Target, an SRPBCC domain-containing protein: MPRPFWSSGIASGPGSESPSPPPPPPPPTRSERVLGHRLTSEIEIEAEAERVWAILTDFGAYPEWNPFVRAIEGALAPGARLAVLLQPSGTRAMAFRPTLQVVEAPRELRWLGRVLMPGIFDGEHRFVIEVLGAGRLRFEQSERFSGILVPFMRRSLDRDARRGFAEMNAALKARAEGGAGTA

Starting binder, a 68-residue minibinder: MTVTITKTKTVRGRFLVYIYTYSDDDDPEPKPAIVYYDRNDPPNDENDRQMRRLIRALAAAQRRRRRQ

Modelled complex:
């Protein structure tokens, strides 16, 4: 599976000069996201990374602000099994039980959901916070779908999940910047 | 608030499909929440309690938004 576009910061280590950090990789184009069975979205938020992280990881508050991940429960620890109630706008709510894989405060939260057995339908969901400057960050939400059922579901996944990502991103921005979540 | 939850199940190929239908006294229209399980690894009582907790939390938040 391709690596996330921003996580390619391996071993181009510092020289004897004060190095600029490497630029993030460009986001995938719309065509690449669809063809690679990968959906990604991003939004810029004027807040500190720790503020956004606190909102993102306060699972008990999700029903108050999150129009997409409508409810979530579980320990904030790698290996923990979460319970998630997902409801893209205009769809039925669906529940699943992903496993947290990465909890790197204040930067990355990632989980893996699986239906039946590996290779049938897997979804890897990532939230990434990239600091752009003082009080400014980029929030990325992405999902990588894999398994033999994915080709039969691509059109609905693209439509419903993309909308859900965008609605969640906007609600997180509003909450982080000091407003109430958008209704 | 009183949240009413009913649970039905059906078998669809290799899946157990559980539908939790919920409503509350402020919004009595039934709403579905759907869960798929492996037929050979059915859910246990803790899975059911967890689903009911999630549904109640969502229903409570939806009620607060309707009353604003």
């Amino acid at each position: 599976m391709p690596r996330p576009f921003w996580s390619s910061g391996i071993a181009s280590g510092p020289g004897s000069e004060s190095p600029s950090p490497p630029p993030p990789p460009p986001p995938p184009t719309r065509s690449e996201r669809v063809l690679g069975h990968r959906l990604t979205s991003e939004i810029e938020i004027e807040a500190e990374a720790e503020r956004v992280w606190a909102i993102l990881t306060d699972f008990g508050a999700y029903p108050e602000w999150n129009p997409f991940v409508r409810a979530i429960e579980g320990a904030l620890a790698p290996g923990a099994r979460l319970a998630v109630l997902l409801q893209p706008s205009g769809t039925r709510a669906m529940a699943f039980r992903p496993t947290l894989q990465v909890v790197e405060a204040p930067r990355e939260l990632r989980w893996l959901g699986r239906v039946l057995m590996p290779g049938i339908f897997d979804g890897e969901h990532r939230f990434v916070i990239e600091v752009l400057g003082a009080g400014r960050l980029r929030f990325e939400q992405s999902e990588r779908f894999s398994g033999i059922l994915v080709p039969f579901m691509r059109r609905s996944l693209d439509r419903d999940a993309r909308r859900g990502f965008a609605e969640m991103n906007a609600a997180l921005k509003a909450r982080a910047e000091g407003g109430a979540g958008t209704a | 608030m009183t949240v009413t939850i009913t649970k039905t199940k059906t078998v669809r190929g290799r899946f157990l499909v559980y539908i939790y239908t919920y409503s509350d006294d402020d919004d009595p229209e039934p709403k579905p929440a759907i869960v798929y399980y492996d037929r050979n690894d059915p859910p246990n009582d803790e899975n059911d309690r967890q689903m009911r907790r999630l549904i109640r939390a969502l229903a409570a938040a939806q009620r607060r938004r309707r009353r604003q």

In the starting complex, the binder's third strand pairs with the target backbone at A93 and A95. The binder's helix lies across target strand residues R70–E73, A83 and L85 and reaches P63 and E64, while binder F15 and D38 rest against L116 in a target loop.

The structures, and the effect of each sequence change, are computed rather than measured. Each mutant is built on, and compared with, the best design so far, called the template.

## Mutant 1

A33→V + N47→E ranks better than the starting design. On the third strand, A33 only grazes target L85 and A93, whereas the larger valine packs against L85. In the helix, E47 turns a marginal contact with target R97 into packing and a salt bridge, and binder Q50 gains hydrogen bonds to R97 and the E73 backbone. Either mutation could be responsible, and both enter the template.

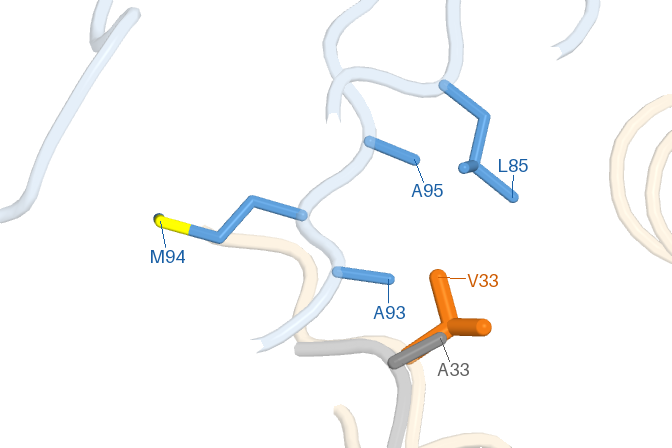
A33→V beside target L85, A93, M94 and A95, with the old side chain in gray, the new in orange and target residues in blue. Only one of the repeated predictions is pictured each time, with dashes for its possible hydrogen bonds; the text counts only contacts that most of the models share.

## Mutant 2

I34→F + M51→K + L54→T ranks far worse, and no reliable binding arrangement is predicted. In the template, I34 makes the backbone hydrogen bonds to target A93 and A95, M51 rests on A95 and R97, and L54 covers A71–E73 and A83–L85. Lysine and threonine probably suit these nonpolar contacts poorly, but the three effects cannot be separated.

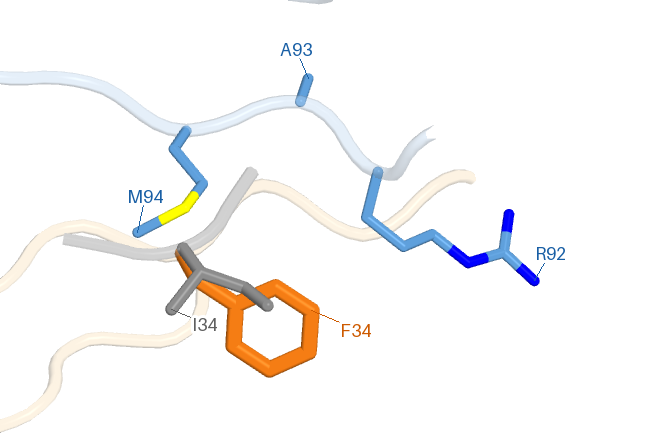
I34→F near target R92, A93 and M94, with the mutant superimposed on the template's pose.

## Mutant 3

With R65→W, the design ranks far worse. Near the end of the helix, R65 hydrogen-bonds to the backbone of target P63, although it also lies close to the like-charged R70. Tryptophan removes that charge, yet the complex becomes uncertain. The rigid ring may be hard to accommodate in these surroundings.

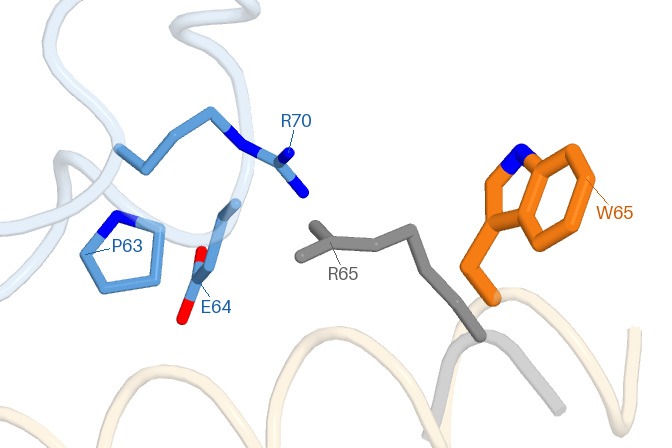
R65→W with target P63, E64 and R70.

## Mutant 4

The combination I34→V + Q50→E + R65→Y ranks far worse, leaving the binder's placement unclear. Valine shortens the side chain at the strand pairing, and tyrosine puts another ring near target P63. Q50 hydrogen-bonds to target E73 and R97, so a glutamate there could be repelled by E73. Any of the three may contribute.

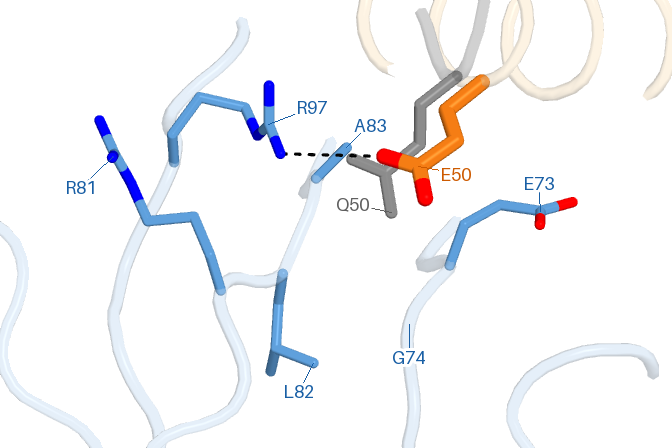
Q50→E among target E73, G74, R81, L82, A83 and R97.

## Mutant 5

Q62→H ranks far worse. This helix position goes from scarcely meeting target R70 to forming a hydrogen bond with it. Elsewhere, binder Q50 loses its bond to the target's E73 backbone and binder M51 comes off R97. These modest shifts do not explain so large a drop.

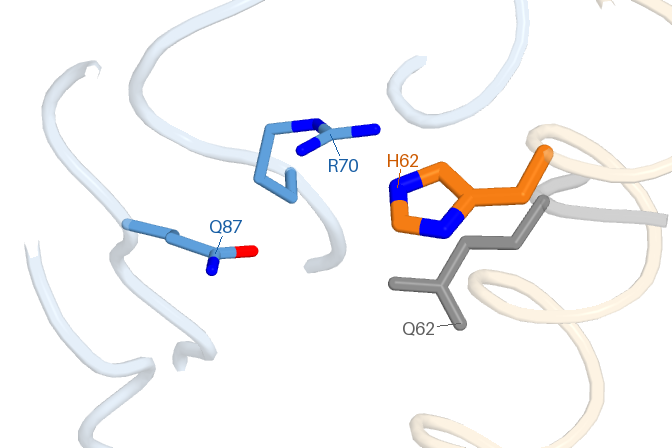
Q62→H with target R70 and Q87.

## Mutant 6

The mutant carrying L58→I ranks worse. The helix leucine lies against target R70 and L85; isoleucine keeps R70 but exchanges L85 for P63, and binder M51 again leaves target R97. Both side chains are hydrophobic and of equal size, so shape is the likely issue: isoleucine branches nearer the backbone and is less favorable in a helix.

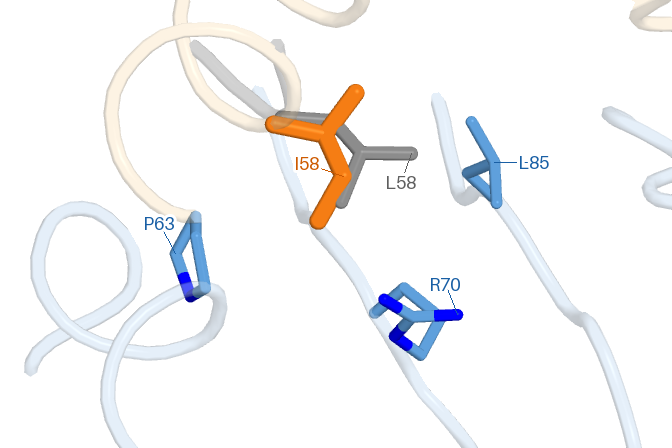
L58→I with target P63, R70 and L85.

## Mutant 7

On its own, L54→F ranks far worse and yields no dependable model of the complex. L54 projects from the helix onto two target strands, touching A71, I72 and E73 on one and A83, V84 and L85 on the other. Phenylalanine is also nonpolar, which suggests that this close-fitting site depends on size and shape as well as hydrophobicity.

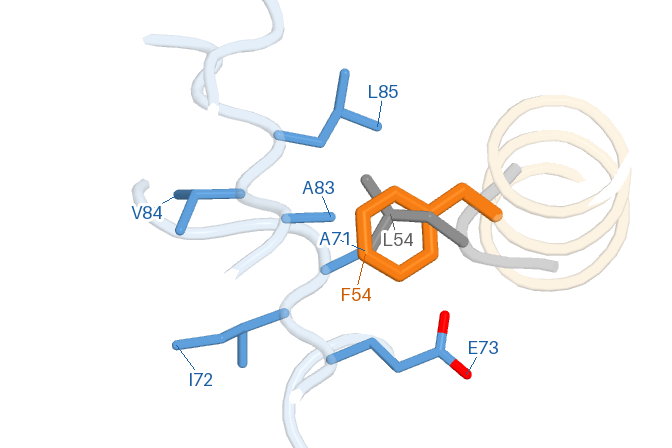
L54→F against target A71, I72, E73, A83, V84 and L85.

## Mutant 8

A61→M leaves the design ranking far worse, with its position on the target unresolved. The methyl group of A61 sits against target P63, where the binder's helix meets a helical stretch of the target. The much longer methionine probably does not fit between them.

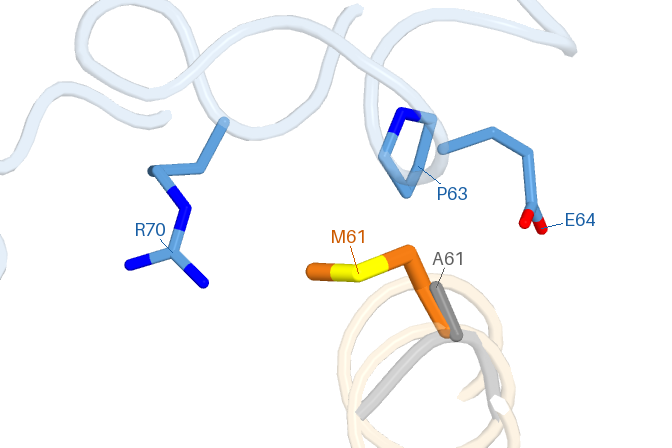
A61→M near target P63, E64 and R70, with the mutant overlaid on the template's pose.

## Mutant 9

Q50→A ranks far worse. Glutamine packs on target E73 and A83 and hydrogen-bonds to E73 and R97, whereas alanine hardly reaches any of them. A new salt bridge from binder E47 to target R81 does not compensate. The amide, which can both donate and accept hydrogen bonds, appears well suited to this mix of charges.

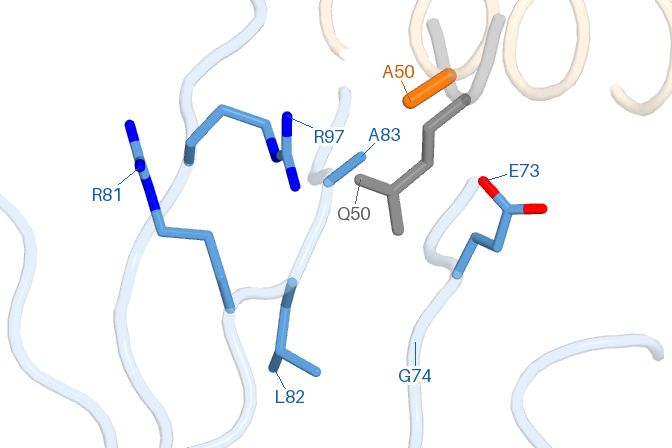
Q50→A among target E73, G74, R81, L82, A83 and R97.

## Mutant 10

Together, P32→I + L58→K rank worse. Strand position 32 only brushes target A93 with either side chain. K58 preserves leucine's packing on target R70 and L85 and adds a hydrogen bond to Q87, but binder Q50 loses its bond to the E73 backbone and M51 its contact with R97. A positive charge beside R70 may be costly, although it is not tested alone.

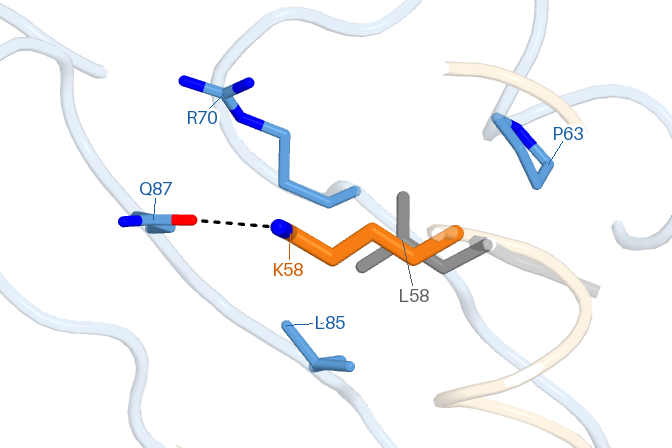
L58→K with target P63, R70, L85 and Q87.

## Mutant 11

Q50→M + A61→I ranks far worse, and the prediction no longer settles on a bound arrangement. Methionine cannot reproduce the hydrogen bonds of Q50 to target E73 and R97, while isoleucine adds bulk against target P63. Both positions have already proved sensitive alone, so either mutation might suffice.

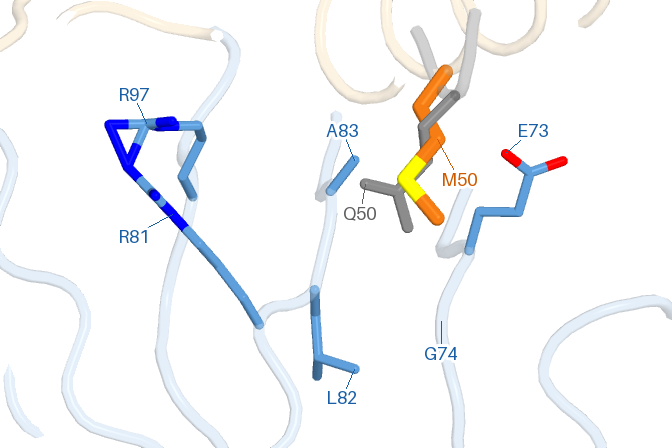
Q50→M among target E73, G74, R81, L82, A83 and R97.

## Mutant 12

The triple mutant R14→K + A61→G + R65→W ranks worse. Loop position 14 has no persistent target contact before or after, and glycine gives up most of the packing on target P63. The new tryptophan lies against the target's W65, N66 and P67, replacing arginine's bond to the P63 backbone, while binder Q50 and L54 each lose a contact with target E73. The drop is smaller than with R65→W alone, perhaps because glycine leaves room for the ring.

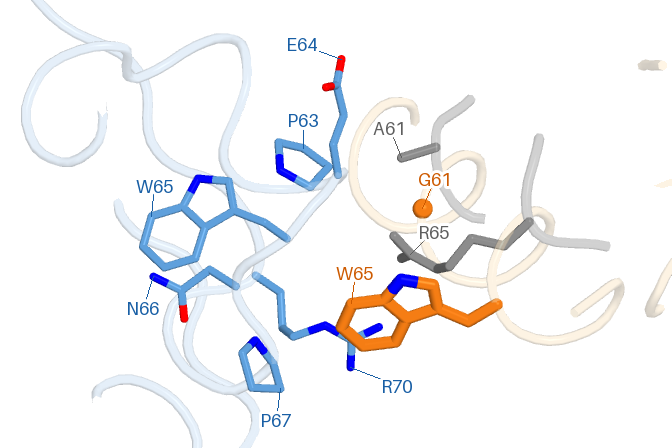
R65→W and A61→G with target P63, E64, W65, N66, P67 and R70.

## Mutant 13

V35→A ranks better and is carried forward. The smaller strand residue still packs on target A95. Around it, binder P32 regains its starting contact with target R92, V33 shifts from L85 to A93, and M51 reaches L85. Less bulk may let the strand and helix settle more comfortably. Binder Q50 loses its hydrogen bonds to target E73, so those particular bonds seem dispensable.

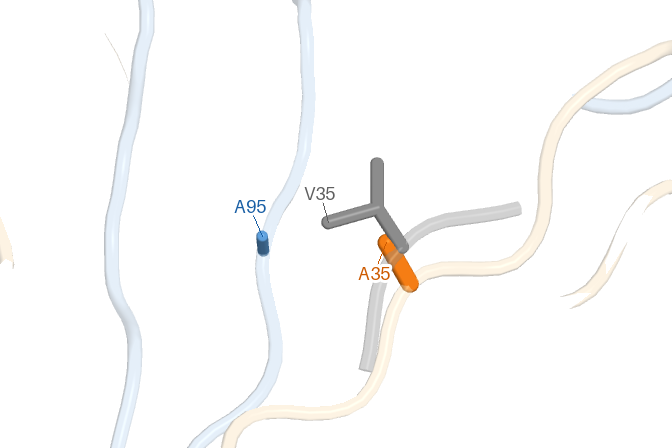
V35→A beside target A95.

## Mutant 14

Introducing P43→F makes the design rank worse. This loop position is only at the fringe of target R97 with either residue, so the ring adds no packing, and binder M51 loses its contact with target L85. Proline may help shape the loop leading into the helix, although the contacts do not establish this.

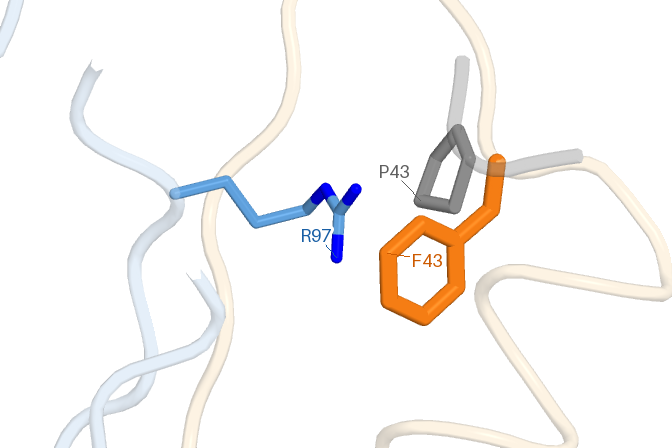
P43→F near target R97.

## Mutant 15

D38→P + I55→F + R65→K ranks better. In the current template R65 has no stable target contact, whereas K65 hydrogen-bonds to the backbone of target P63 and E64 and packs on E64. Strand residue 38 draws back from target L116, and helix residue 55 remains marginal to L85. Binder V33 gains packing on target L85, M94 and A95, while P32, M51 and L54 each shed a contact. Lysine offers a plausible explanation, but its effect is not isolated. All three mutations join the template.

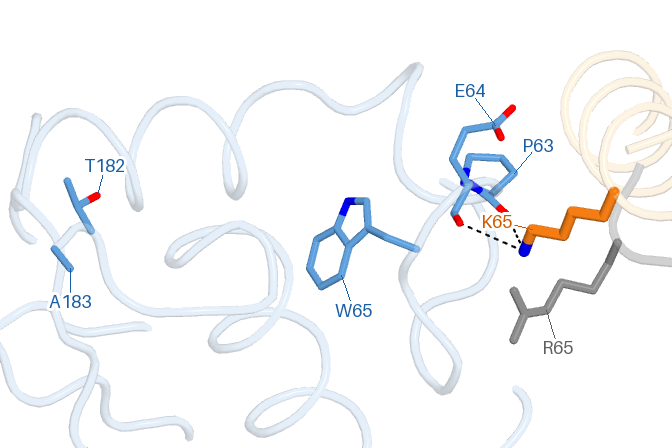
R65→K with target P63, E64, W65, T182 and A183.

## Mutant 16

With P38→Q + R64→K, the mutant ranks worse. Glutamine packs on target L116 and hydrogen-bonds to its backbone, where proline makes little contact. However, the salt bridge from helix residue R64 to target E64 disappears with lysine, as does the one between binder E47 and target R81. These losses may outweigh the gain at L116, and the template is retained.

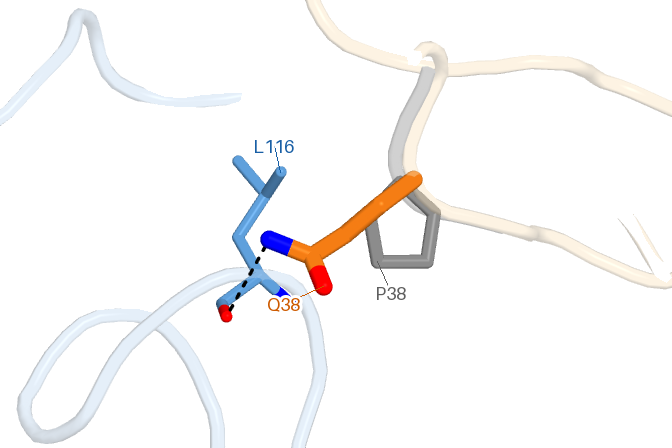
P38→Q beside target L116, with the template binder superimposed on the mutant's pose.

## Final design

The best design overall is mutant 15: MTVTITKTKTVRGRFLVYIYTYSDDDDPEPKPVIAYYPRNDPPNDEEDRQMRRLFRALAAAQRRKRRQ

It carries A33→V + V35→A + D38→P + N47→E + I55→F + R65→K and ranks far better than the start, with a confidently predicted interface.

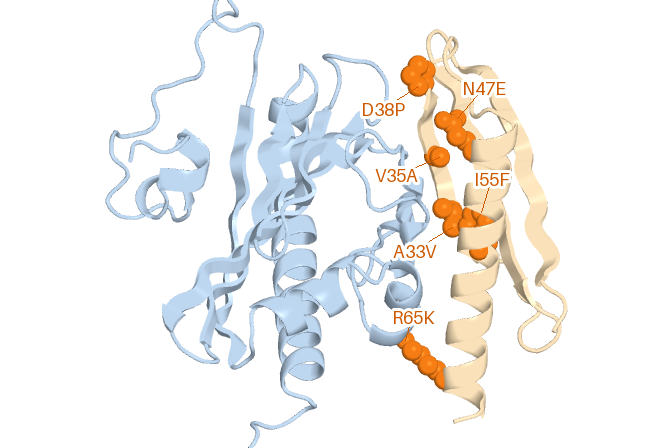
The final complex, with the target in pale blue, the binder in pale orange and side chains that differ from the start as orange spheres.

## What the predictions favor

The predictions favor a binder strand paired through I34 with the backbone of target A93 and A95. Compact nonpolar residues flank it: valine at 33 against target L85 and A93–A95, and alanine at 35 against A95. Binder F15 and Y36 cover target L116.

Along the helix, the preferred residues are methionine at 51 against target A95, leucine at 54 across the target strands, leucine at 58 and a small alanine at 61 against target P63. Polar residues complete the interface. Binder Q50 lies against target E73 and bonds to the R81 backbone, D41 and E47 pair with target R81, E47 also with R97, R53 with E73, and R64 with E64. Binder K65 reaches the backbone of target P63 and E64. Support for V33, E47 and K65 comes only from combined mutations.

The predictions argue against added bulk at binder positions 54 and 61, aromatic rings at 43 and 65, isoleucine at 58, histidine at 62 and truncation of Q50. An extra hydrogen bond is not enough in itself, since several mutants gain one and still rank worse.